Biochemist: The target is the Mth938 domain-containing protein from Bos taurus: MSSPEIASLSWGQMKVQGSTKIYKDCKVWPGGSRDWDWRETGTEHSPGVQPADVEEVVEKGVQILVIGRGMSEALKVPPSTVEYLKKKGIDVRVLQTEQAVKEYNALATQGIRVGGVFHSTC

The starting minibinder is: SLITAEQRHKLLLKYFTPDKADKIFDILLKAGEQEMGREEFLRATRRAAKEVGVPEEEIRANMRGIEEELDQ

Predicted complex (target, then binder):
Amino acid sequence: MSSPEIASLSWGQMKVQGSTKIYKDCKVWPGGSRDWDWRETGTEHSPGVQPADVEEVVEKGVQILVIGRGMSEALKVPPSTVEYLKKKGIDVRVLQTEQAVKEYNALATQGIRVGGVFHSTC
Amino acid sequence: SLITAEQRHKLLLKYFTPDKADKIFDILLKAGEQEMGREEFLRATRRAAKEVGVPEEEIRANMRGIEEELDQ
């Protein structure tokens, strides 16, 4: 299954190809997307993205995982999460969310099995 | 004079922690459109900040700063 493209991004709103939902925070993987609900893992902007936040996307089988850390880059990505991904053999790209969406879409267009977790507010 | 979602969020980040700013922003976005008038923004932000647990002393100080910045 191919990675869906991110169809639009604005402050607090994202649309993903193949989904009727408008997301604030979203997880995306080859063949799907859903809300990234920080209450499920207890995530906050600091210390930031936890391994539990990316585990679902990892389990879908991705070569590259893109993390959009916010439009103002307020969401931290601690070393423990980066190391978790490295141990799984996954190339991680941590970027400001506008840049993250561009990188993700470029990879998806190339046919790479790319996944991501994106924060569209701060 | 309308204030965009981007401008509102950036102002909130100057005065509130990122988690509080995000929660306040979410409340304001659900209640209104992508653009918001100055007076509506100030009133809605005071209410939202109280709702998400920001202490009254901090709200008063932060809203003063926001108001001063908007008047520039």

All structures and binding effects here are computed, not measured.

What does E6M/H9V/P18I/D22S do in the first trial?

Structural biologist: Predicted binding is far weaker. In the parent, binder Glu6 and His9 lie against target Trp11, Pro18 meets target His45, and Asp22 forms a salt bridge with target Lys24 and a hydrogen bond with Thr121. The variant has no reliable placement, and no single swap can be blamed.

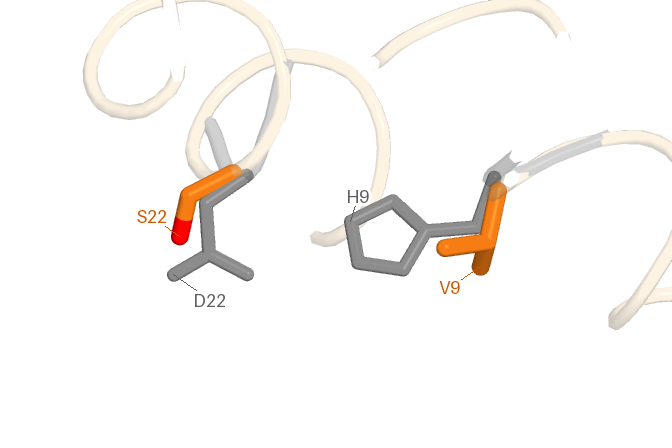
D22S and H9V, with the old binder overlaid on the new pose; close-ups show old side chains in gray, new ones in orange and any target residues in blue. Only one of the repeated predictions is pictured each time, with dashes for its possible hydrogen bonds; the text follows the consensus of the predictions, so the two can differ.

Biochemist: How about E6L/P18V/D19T/D22T?

Structural biologist: It scores far below the parent, and its position is uncertain. It removes the carboxylates of binder Asp19, which hydrogen-bonds to target His45, and Asp22. Neutral threonine cannot keep the latter's salt bridge, which may contribute.

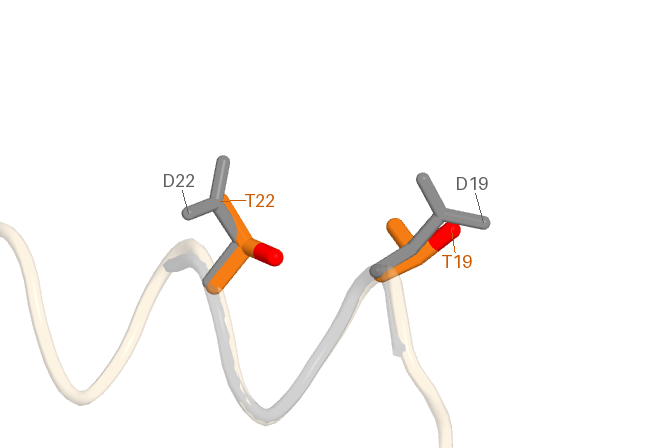
D22T and D19T, with the old binder overlaid on the new pose.

Biochemist: And H9F/D19Y/Q34N?

Structural biologist: It is probably a poorer predicted binder. The swaps alter binder His9 beside target Trp11, Asp19 beside target His45, and loop residue Gln34, which only grazes the target. The modelled complex is too uncertain to show what replaces those contacts.

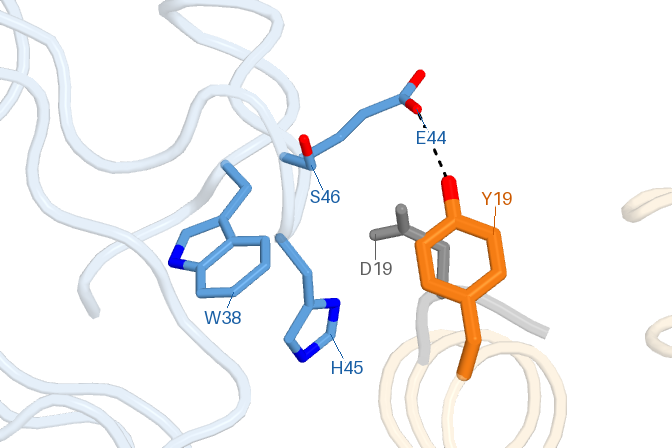
D19Y with target Trp38, Glu44, His45 and Ser46.

Biochemist: What happens with E6K/H9E/L13I/Q34Y?

Structural biologist: The set is predicted to weaken binding. Binder His9 normally nestles against target Trp11, Thr121 and Cys122, with binder Leu13 also on that cysteine. Changing charge and shape here may disturb the fit, but no dependable pose shows how.

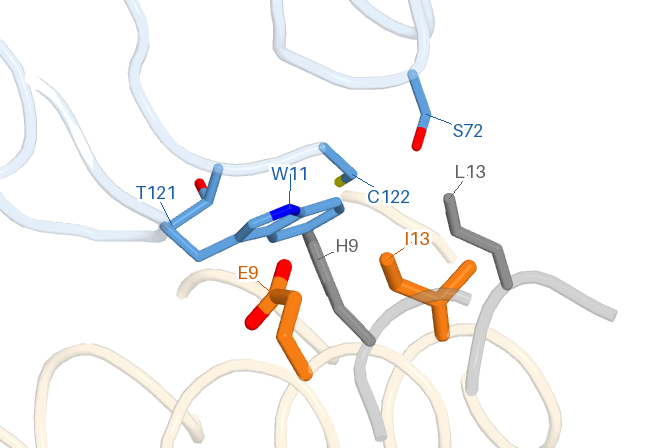
H9E and L13I with target Trp11, Ser72, Thr121 and Cys122.

Biochemist: What about Q34E alone?

Structural biologist: Predicted binding is about the same, so the parent stays. Binder Gln34 merely brushes target Ser10, Trp11 and Gln13, and glutamate makes no lasting contact, suggesting that this position contributes little in this pose.

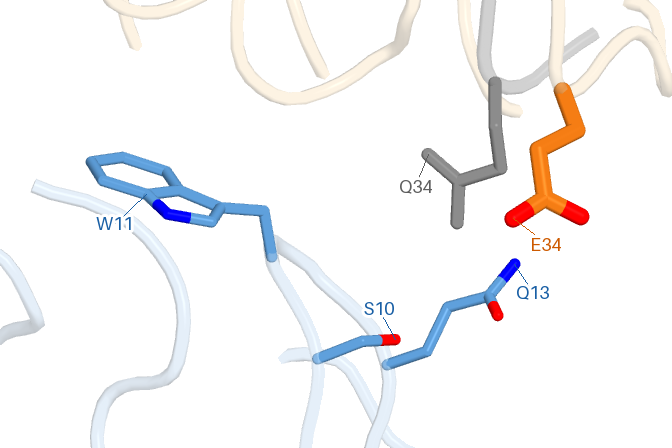
Q34E with target Ser10, Trp11 and Gln13.

Biochemist: And D19Y by itself?

Structural biologist: It scores above the parent and is carried forward. Binder Tyr19 has no stable contact: the hydrogen bonds to target His45 go, but so does a negative charge near target Glu44. Elsewhere, binder Ala5, Leu29 and Gln34 gain packing against target Trp11, Gln13 and Ser10, respectively, while binder Asp22 loses its salt bridge. Reduced repulsion or the redistributed packing could explain the gain.

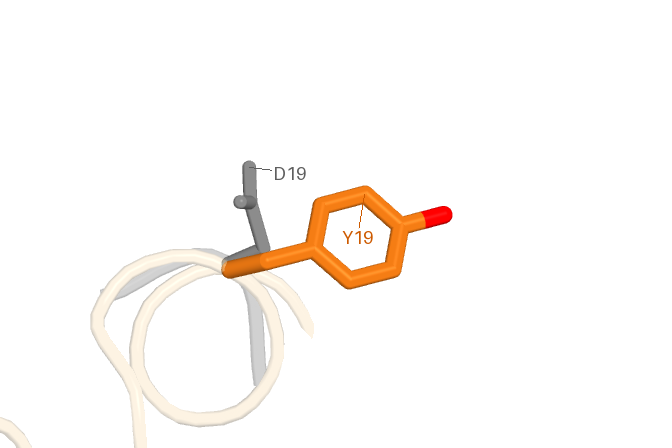
D19Y, with the old binder overlaid on the new pose.

Biochemist: On that parent, how does L13M/T45I/D71N fare?

Structural biologist: Predicted binding is weaker. Binder Met13 only skims target Cys122, as leucine does, and the other two positions make no consistent contact. Binder Leu29 and Gln34 lose their packing against target Gln13 and Ser10, but new hydrogen bonds appear elsewhere, so the contacts offer no clear explanation.

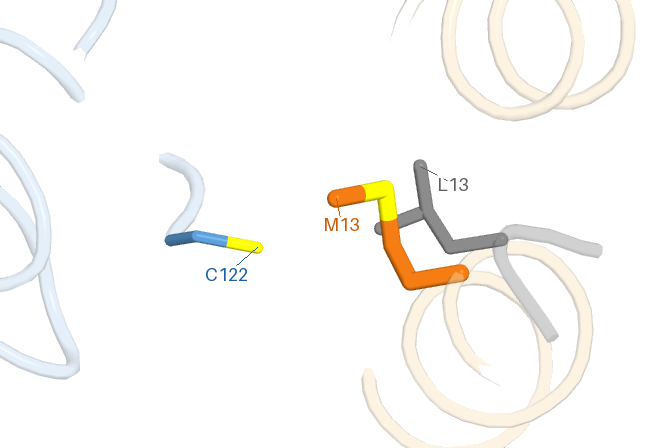
L13M with target Cys122.

Biochemist: What does H9M/L29T/Q34T do?

Structural biologist: The result is a much poorer predicted binder, with no trustworthy placement. In this parent, binder His9 and Gln34 both hydrogen-bond to target Trp11, and binder Leu29 rests on target Gly12 and Gln13. Methionine lacks histidine's polar ring and the threonines have less reach, so several supports may go at once.

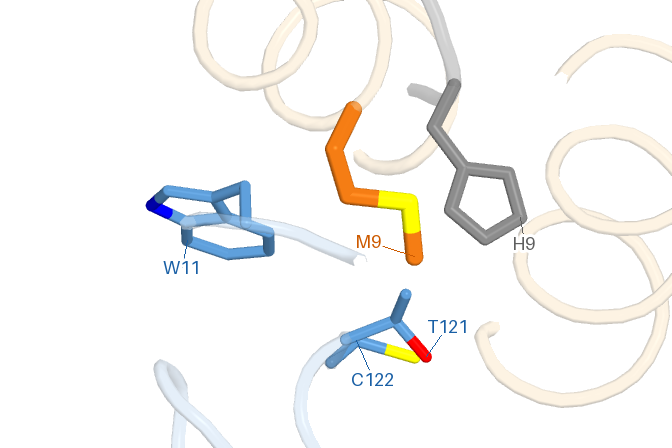
H9M with target Trp11, Thr121 and Cys122.

Biochemist: And the trial with L12M/Y19D/T45I?

Structural biologist: Predicted binding is stronger, and this becomes the parent. The pose shifts, and binder Asp19 again hydrogen-bonds to the side chain and backbone of target His45, despite nearby Glu44. Binder Leu13 and Pro18 return to target Cys122 and His45. Only binder Met12 and Ile45 now differ from the start, and neither steadily touches the target, so any benefit from them is presumably indirect.

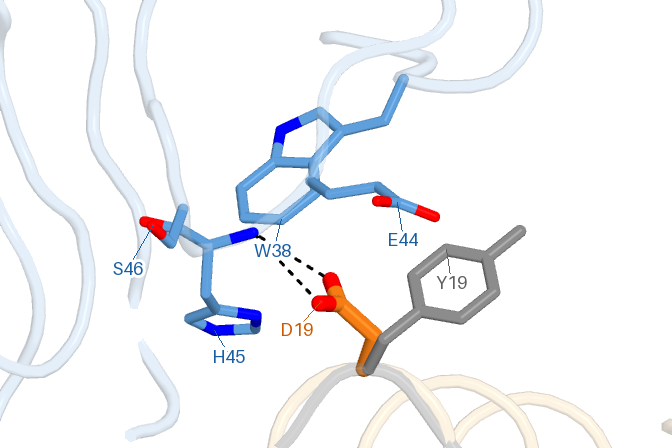
Y19D with target Trp38, Glu44, His45 and Ser46, the old binder overlaid on the new pose.

Biochemist: What comes of E6K/H9D/L13I/K30E?

Structural biologist: It scores about level with the parent, which is kept. Binder Lys6 lacks glutamate's contact with target Trp11. Binder Asp9 keeps histidine's hydrogen bond to that tryptophan and adds one to target Ser72, but its packing moves from target Trp11 and Thr121 to Ser72 and Cys122. K30E removes a positive charge near target Arg39. The gains and losses may cancel.

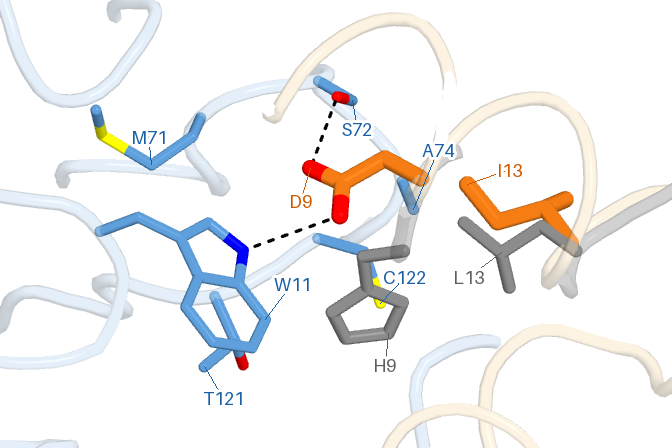
H9D and L13I with target Trp11, Ser72, Thr121 and Cys122, the old binder overlaid on the new pose.

Biochemist: How about H9F/P55A/N62F/I66L?

Structural biologist: These swaps are predicted to strengthen binding greatly, and all are carried forward. Binder Phe9 gives up histidine's hydrogen bond to target Trp11, while its nonpolar ring lies against target Trp11, Thr121 and now Cys122. Binder Ala55, in a loop, and Phe62 and Leu66, in the fourth helix, make no persistent target contact. This trial cannot apportion the credit.

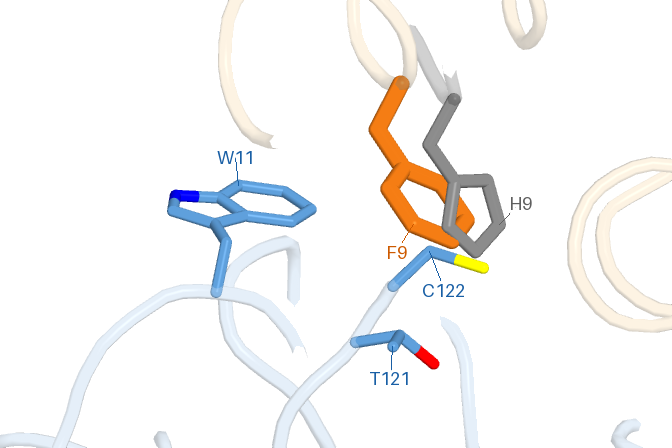
H9F with target Trp11, Thr121 and Cys122.

Biochemist: What is the effect of L13I/P18Y/D26E?

Structural biologist: Predicted binding is much weaker. Binder Ile13 loses leucine's contact with target Cys122, which binder Tyr18 now touches instead of target Ala74. Binder Glu26 loses aspartate's salt bridge to target Lys24 and sits near target Asp25 and Asp35. Its extra length may turn attraction into repulsion, though the other swaps could matter too.

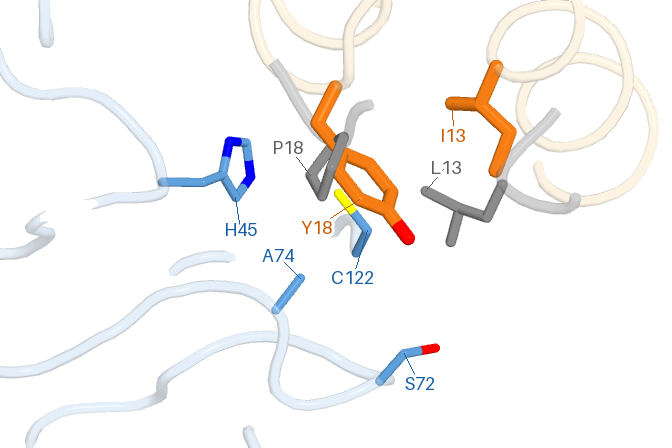
P18Y and L13I with target His45, Ser72, Ala74 and Cys122.

Biochemist: And E6Y/F9H/D19I/D22N?

Structural biologist: That variant scores far below the parent and cannot be placed with confidence. Binder Ile19 has no side-chain group to hydrogen-bond with target His45, and binder Asn22 has no charge to pair with target Lys24. Losing both interactions is a plausible cause.

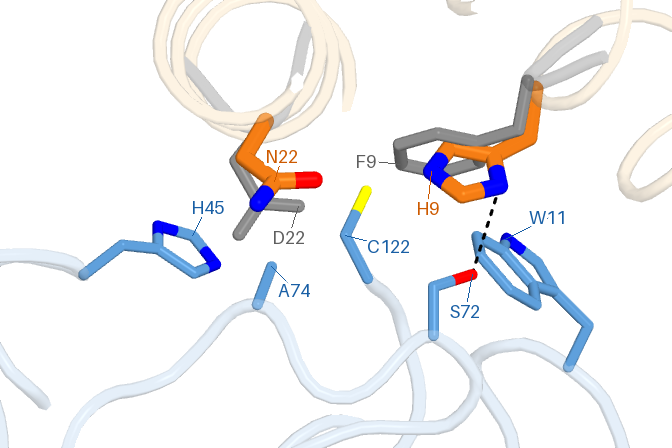
D22N and F9H with target Trp11, His45 and Cys122, the old binder overlaid on the new pose.

Biochemist: What does F9H do alone?

Structural biologist: Predicted binding is essentially unchanged, and the parent keeps Phe9. Binder His9 covers the same target residues, Trp11, Thr121 and Cys122, and regains the hydrogen bond to the tryptophan. The earlier large gain therefore probably comes from somewhere within P55A/N62F/I66L, perhaps through the binder's own fold.

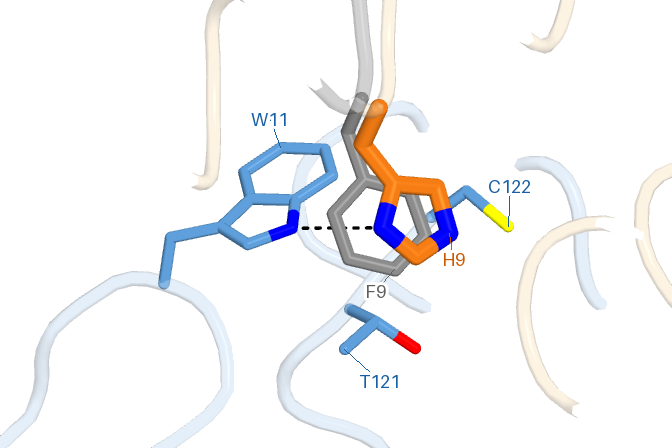
F9H with target Trp11, Thr121 and Cys122.

Biochemist: Which design is best overall?

Structural biologist: The one carrying H9F/L12M/T45I/P55A/N62F/I66L, a far better predicted binder than the start, with a confidently modelled interface: SLITAEQRFKLMLKYFTPDKADKIFDILLKAGEQEMGREEFLRAIRRAAKEVGVAEEEIRAFMRGLEEELDQ

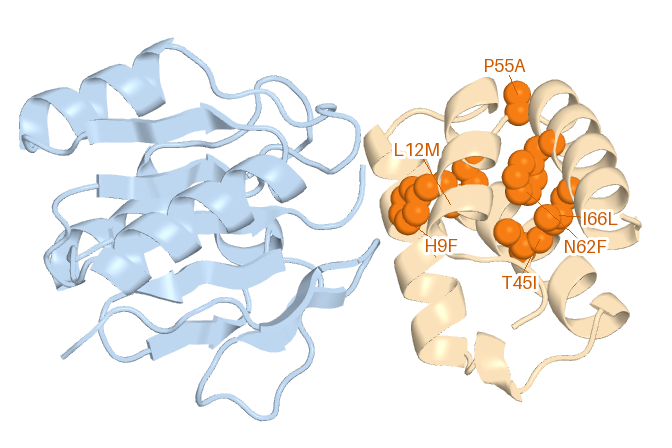
The final complex, with the target pale blue, the binder pale orange and side chains that differ from the start as orange spheres.

Biochemist: So what does this target want from a binder?

Structural biologist: The predictions favor a first helix that covers target Trp11 with binder Ala5, Glu6 and a ring at position 9, either phenylalanine or histidine, while binder Leu13 meets target Cys122.

On the second helix, they favor short acidic side chains: binder Asp22 and Asp26 pair with target Lys24, and binder Asp19 hydrogen-bonds to target His45, although tyrosine there scores higher in the starting background. Binder Pro18 adds nonpolar packing against target His45 and Ala74, as binder Phe25 does against target Gly12, Lys24 and Thr121. Sets of hydrophobic swaps outside the interface also appear to help.

They argue against neutralizing binder Asp22 or extending an acid toward target Asp25 and Asp35, though both warnings rest on trials with several swaps at once.